Engineer: The target is a DUF3024 domain-containing protein from Vibrio: MSISEIEQYRLEKAVRALCCSRNQNTPVEQGKLQYEIYTGGVIFSELDFLLDSSHCNSDNPIAKLEYDKRDEHWMLYVAQHDPEEPGVQTWLPYPNLSKQETFDPLLEILEEDPQHMFW

The starting design is a 72-residue minibinder: SEEFEQNKPYWRAFIDRNLDKSPEFVVLKLKRKVENGLSPEALEFQVEEYVKQSKRPEEFLRIYNKVFKELQ

Predicted starting complex, target first:
């Protein structure tokens, strides 16, 4: 809605490239990255295949990248789970640098994980 | 440190996301973080948090000690 079709295309291409690169360079025992794209955003999840499960585990969201059309900025969030309220998903803004005019620096933060919060 | 305290909620969030994972998965994640520069203080915090809440803390510690002994 609030972002251009060109910017949405750029997001989808960048997210696909990041996930492909990470999945090619990460041993399966450290989890595989999955994503769900929507208009103006993406939720990243990790899939764990380490245990003897013959089925994929349920989604484990780790990060969200989202455009706030009210403020016209992108936001990066860290997934937060409350162990006492299963099924409740909350999001912590990434510290200090979560708000940016474009998504590109936030994807770099997610990939590099300089504060060790995602992976 | 002040950065350490500010980051605790995010490292706790990491542990909370991984409580239902195998102990080996969590140890390998922590090993990667240390290889990428996670401080010893942050590592100790995360190990303590996992052990307090894990269903399999003894298995975690056994794997953790084996893996992290090899790093040193």
């Amino acid at each position: 809605m609030s972002i251009s079709e060109i910017e949405q295309y750029r997001l989808e291409k960048a997210v696909r490239a990041l996930c492909c690169s990470r999945n090619q360079n990460t041993p399966v025992e450290q989890g595989k990255l999955q994503y769900e794209i929507y208009t103006g955003g993406v939720i990243f999840s990790e899939l764990d295949f380490l245990l003897d499960s013959s089925h994929c585990n349920s989604d484990n969201p780790i990060a969200k990248l989202e455009y706030d059309k009210r403020d016209e900025h992108w936001m990066l969030y860290v997934a937060q789970h409350d162990p006492e309220e299963p099924g409740v998903q909350t999001w912590l803004p990434y510290p200090n640098l979560s708000k940016q005019e474009t998504f590109d620096p936030l994807l770099e933060i997610l990939e590099e994980d300089p504060q060790h919060m995602f992976w | 440190s002040e950065e350490f305290e500010q980051n605790k909620p995010y490292w706790r969030a990491f542990i909370d996301r991984n409580l239902d994972k195998s102990p080996e998965f969590v140890v390998l994640k922590l090993k990667r973080k240390v290889e990428n520069g996670l401080s010893p203080e942050a590592l100790e915090f995360q190990v303590e948090e996992y052990v307090k809440q894990s269903k399999r803390p003894e298995e975690f510690l056994r794997i953790y000690n084996k893996v992290f002994k090899e790093l040193q």

How does it sit?

Analyst: The structures and binding outcomes here all come from a structure prediction model, and none is measured. On the binder's first helix, Tyr10 lies against target Val78, Leu92, Pro95 and Met117, Phe14 meets target Phe118 and Trp119, and Arg17 hydrogen-bonds to the target backbone. The second helix faces target Glu29, Gln30, Glu46, Asp48 and His116.

Engineer: What does Lys33His do in the second helix?

Analyst: It outperforms the start in silico and becomes the incumbent. Histidine still rests against target His116 but gives up lysine's hydrogen bond to that residue's backbone. Meanwhile, binder Ala13 meets target Gln80 and binder Arg32 bonds to the backbone of target Trp119, so the benefit may be indirect.

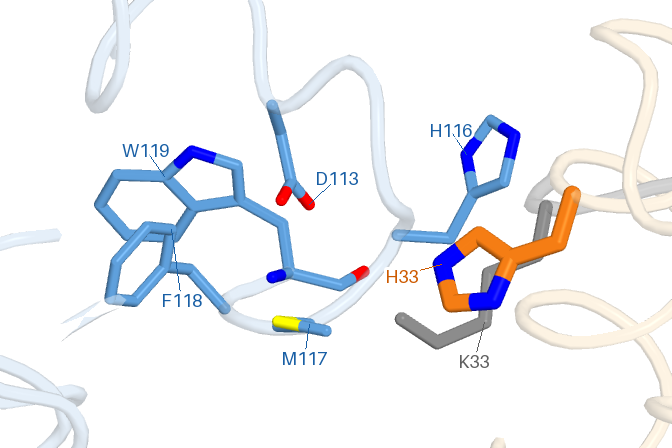
Lys33His near target His116 and Trp119, with the old side chain gray, the new one orange and target residues blue. These views use one predicted model apiece and draw its polar contacts as dashes; only those that persist from model to model count as bonds in the text.

Engineer: And Asp16Tyr/Phe25Arg, in the first and second helices?

Analyst: Predicted affinity rises, and both substitutions carry forward. Asp16 only grazed target His81, whereas tyrosine lies against target Pro83. Phe25 leaned on target Glu29, whereas arginine bonds to the backbone of target Gln30 and forms salt bridges with target Glu46 and Asp48. A ring suits proline and a cation suits acids, but neither substitution can be credited alone.

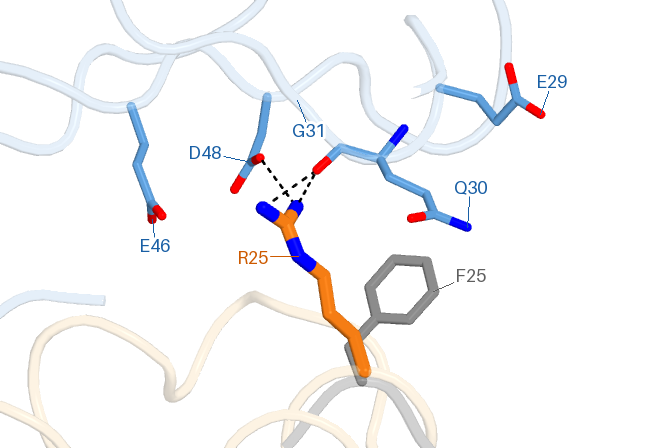
Phe25Arg with target Glu29, Gln30, Glu46 and Asp48.

Engineer: How about Arg17Met/Gly37Asn, in the first helix and a loop?

Analyst: The modelled interaction gets weaker, so the incumbent stays. Methionine retains contact with target Ile62 and Ala79 but cannot supply arginine's hydrogen bonds to the backbone of target Ala79, Met117 and Phe118. That is the likelier cause, since either residue at binder position 37 only brushes target His116.

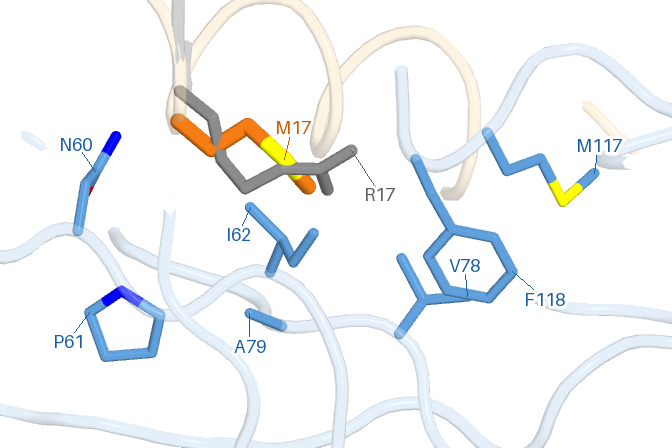
Arg17Met among target Ile62, Ala79, Met117 and Phe118.

Engineer: What happens with Arg25His alone?

Analyst: It ranks about the same and is not adopted. Histidine stays against target Gln30 and bonds to the backbone of target Glu29 instead. The salt bridges disappear, which suggests that they contribute little from this position.

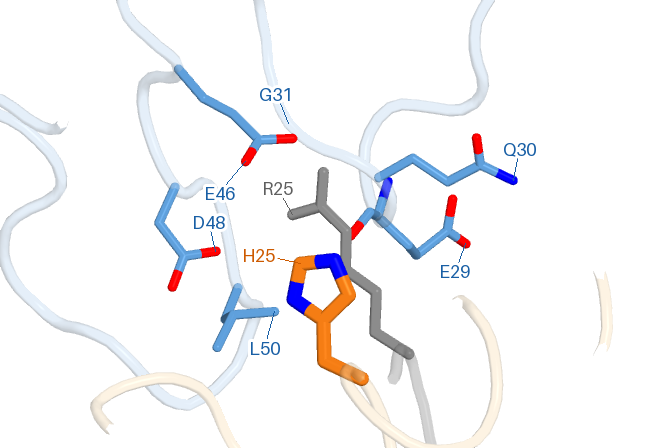
Arg25His beside target Glu29, Gln30, Glu46 and Asp48.

Engineer: And Asn7Leu/Arg25Ala, which also alters the first helix?

Analyst: Predicted affinity holds level, and neither is kept. Leucine trades a hydrogen bond to target Gln115 and contact with target Met117 for contact with target Pro95. Alanine has no lasting partner. Unless leucine offsets a loss, binder Arg25 looks dispensable.

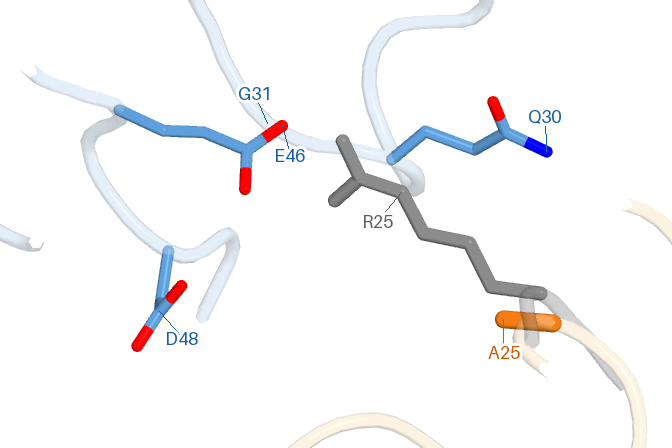
Arg25Ala with target Gln30, Glu46 and Asp48.

Engineer: What about Arg56Lys, in a loop?

Analyst: The ranking is essentially unchanged, and Arg56 stays. Neither side chain engages the target consistently, and the positive charge is conserved.

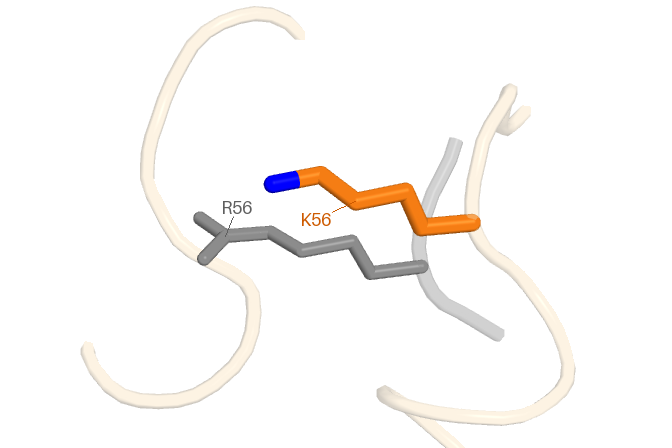
Arg56Lys, with no target residue near enough to be drawn.

Engineer: How does Tyr10Val/Gly37Leu fare?

Analyst: It underperforms the incumbent in silico. Valine still touches target Val78, Pro95 and Met117, but loses target Leu92 and Pro93, including the hydrogen bond to the Pro93 backbone. Binder Arg17 also loses its backbone bond to target Asn60. Binder position 37 remains peripheral, so I suspect the missing tyrosine, though the pair does not isolate it.

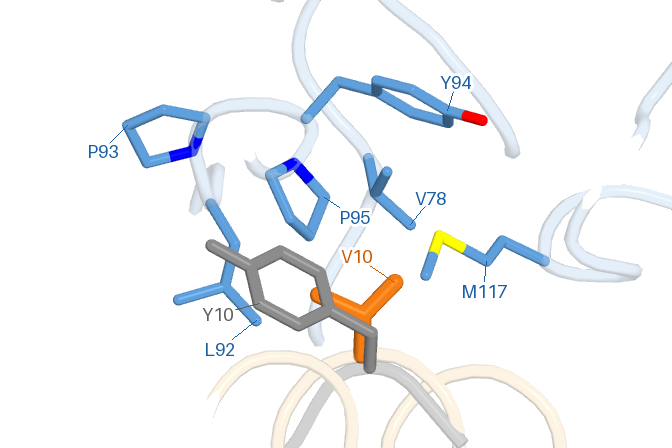
Tyr10Val among target Val78, Leu92, Pro93, Pro95 and Met117.

Engineer: And Glu2Lys/Asn7Ser, early in the first helix?

Analyst: The modelled interaction is about as strong as before, and the incumbent stands. Binder position 2 has no regular partner with either charge. Serine only skims target Gln115 and Met117, so asparagine's hydrogen bond and packing there seem to matter little.

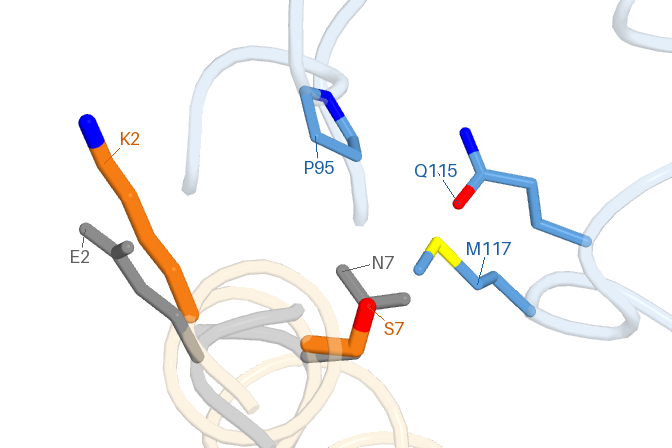
Glu2Lys/Asn7Ser with target Pro95, Gln115 and Met117.

Engineer: What does Asn18His do, farther along that helix?

Analyst: Predicted affinity hardly moves, so Asn18 remains. Both residues sit at the fringe of target Glu46. Some contacts come and go elsewhere, including the loss of binder Lys21's salt bridge to that glutamate, with no evident net effect.

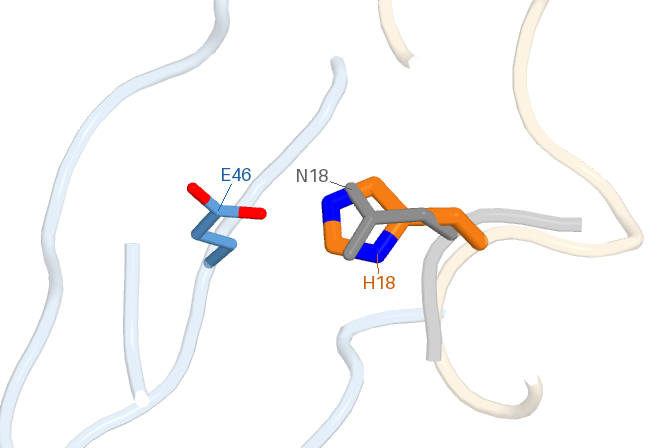
Asn18His near target Glu46.

Engineer: How about Asp20Gln/Arg32Phe, in a loop and the second helix?

Analyst: This design ranks level with the incumbent and is set aside. Glutamine removes a negative charge near target Asp48, while phenylalanine forfeits the hydrogen bond to the backbone of target Trp119. Relief of repulsion might cancel the lost bond, or both might be minor.

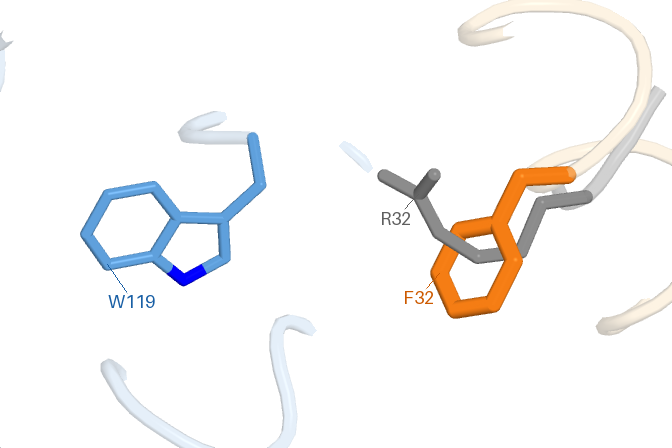
Arg32Phe beside target Trp119.

Engineer: And Tyr10Leu/His33Thr?

Analyst: Predicted affinity decreases, and both are dropped. Threonine touches target His116 as histidine did. Leucine preserves most of tyrosine's hydrophobic contacts, but neither touches target Pro93 nor bonds to its backbone. Hydrophobicity alone may be insufficient here, although threonine could share the blame.

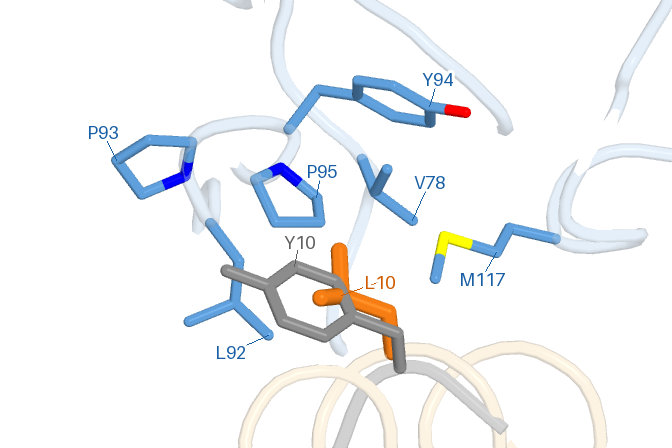
Tyr10Leu among target Val78, Leu92, Pro93, Pro95 and Met117.

Engineer: What comes of Lys29Glu/Arg32Met, both in the second helix?

Analyst: It ranks worse and is discarded. Lys29 formed a salt bridge with target Glu46, which another acid cannot replace, and binder Arg25 loses its bridge to target Asp48 too. Methionine gives up the bond to target Trp119, but that loss was tolerated in the design with Arg32Phe, which points toward position 29.

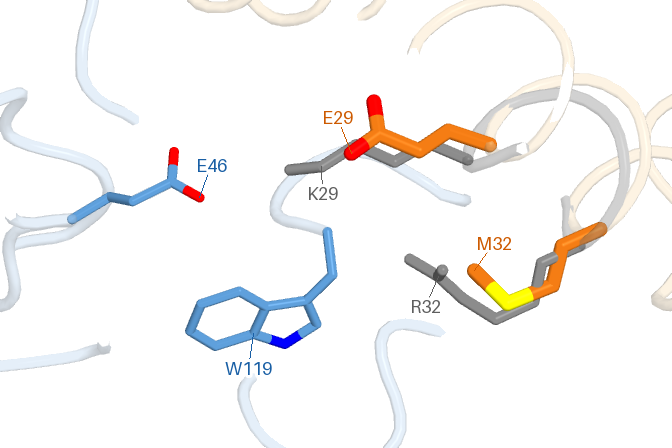
Lys29Glu/Arg32Met with target Glu46 and Trp119.

Engineer: What about Tyr10Ile by itself?

Analyst: The modelled interaction weakens, so tyrosine stays. Isoleucine touches target Pro95, Gln115 and Met117 but loses target Val78, Leu92 and Pro93, and binder Phe14 comes away from target Phe118. This isolates position 10. Valine, leucine and isoleucine all lack the bond to target Pro93, suggesting that tyrosine's reach and hydroxyl suit this patch.

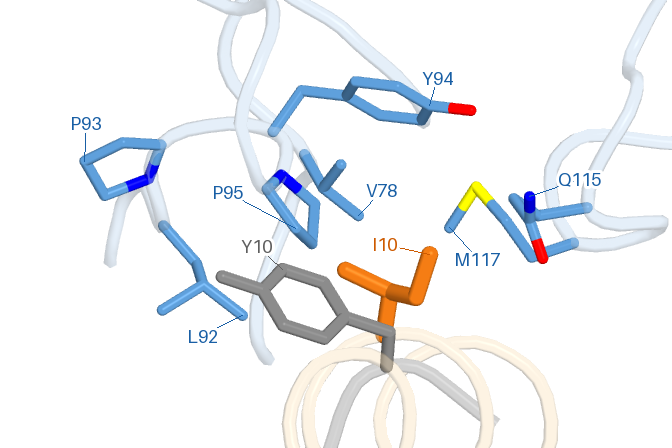
Tyr10Ile with target Val78, Leu92, Pro93, Pro95, Gln115 and Met117.

Engineer: And Glu3Asp/Arg17Asp, in the first helix?

Analyst: Predicted affinity falls sharply, and neither is retained. Binder Asp17 bonds to target His81 but abandons arginine's contacts with target Asn60, Ile62, Ala79, Met117 and Phe118. Binder position 3 is marginal either way. A short acid cannot donate hydrogen bonds to backbone carbonyls and also loses the packing that methionine preserved, plausibly explaining the larger drop.

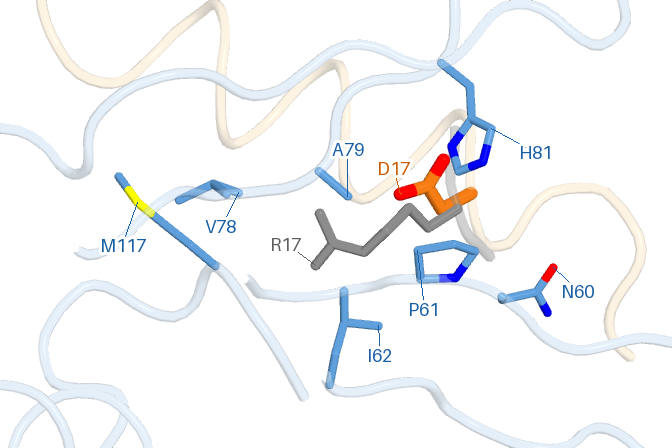
Arg17Asp among target Asn60, Ile62, Ala79, His81 and Met117.

Engineer: How does Lys29Met do alone?

Analyst: It ranks far worse, and lysine stays. Methionine is similar in length but uncharged, and the salt bridge to target Glu46 vanishes. The binder shifts position, its Trp11 losing a bond to target Gln115 and its Arg25 losing bonds to target Gln30 and Asp48. Together with the glutamate variant, this suggests that the positive charge matters.

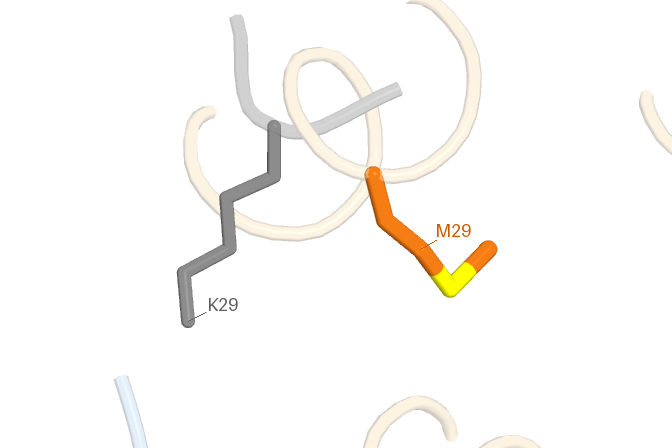
Lys29Met, with the old binder laid onto the new pose and no target residue near enough to be drawn.

Engineer: What about Trp11Tyr/Gln53Lys, in the first and third helices?

Analyst: Predicted affinity increases, making this the incumbent. Tyrosine loses tryptophan's hydrogen bond to the backbone of target Gln115. Gln53 scarcely reached target Pro83, whereas lysine forms a salt bridge with target Glu84. The new charge pair is a plausible cause, but the two effects are not separated.

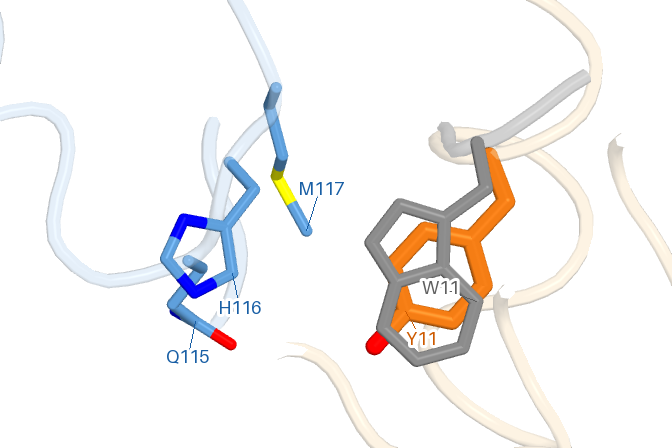
Trp11Tyr beside target Gln115, His116 and Met117.

Engineer: Which design is best overall?

Analyst: That one, which carries Trp11Tyr/Asp16Tyr/Phe25Arg/Lys33His/Gln53Lys. It ranks far better than the start, and its interface is predicted with confidence.

Its sequence is: SEEFEQNKPYYRAFIYRNLDKSPERVVLKLKRHVENGLSPEALEFQVEEYVKKSKRPEEFLRIYNKVFKELQ

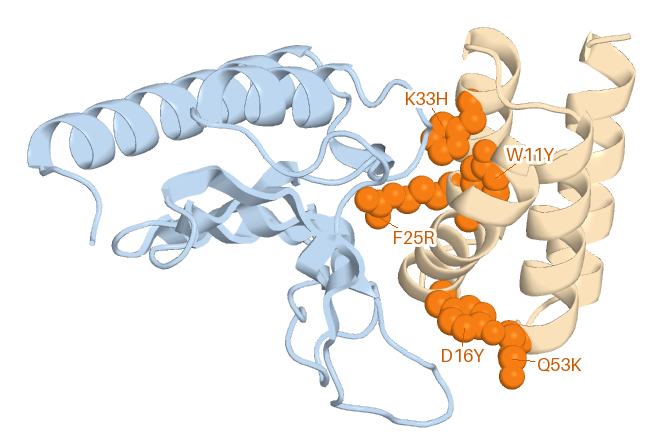
The whole final complex, with the target pale blue, the binder pale orange and side chains that differ from the start as orange spheres.

Engineer: So what does this target want from a binder?

Analyst: The predictions favor tyrosine at binder position 10, covering the hydrophobic patch around target Leu92 and bonding to the backbone of target Pro93. They favor arginine at 17, donating hydrogen bonds to the backbone of target Ala79, Met117 and Phe118, and lysine at 29, paired with target Glu46.

Histidine is preferred over lysine at 33, beside target His116. Tyrosine at 16 against target Pro83 and lysine at 53 near target Glu84 belong to favored pairs, so their individual value is less certain. Binder Phe14 lies against target Phe118 and Trp119 but is never varied.

Binder positions 2, 7, 18, 20, 25, 32 and 56 appear more tolerant, even where a hydrogen bond or salt bridge is lost. The predictions argue against aliphatic replacements at 10, and against methionine or an acid at either 17 or 29.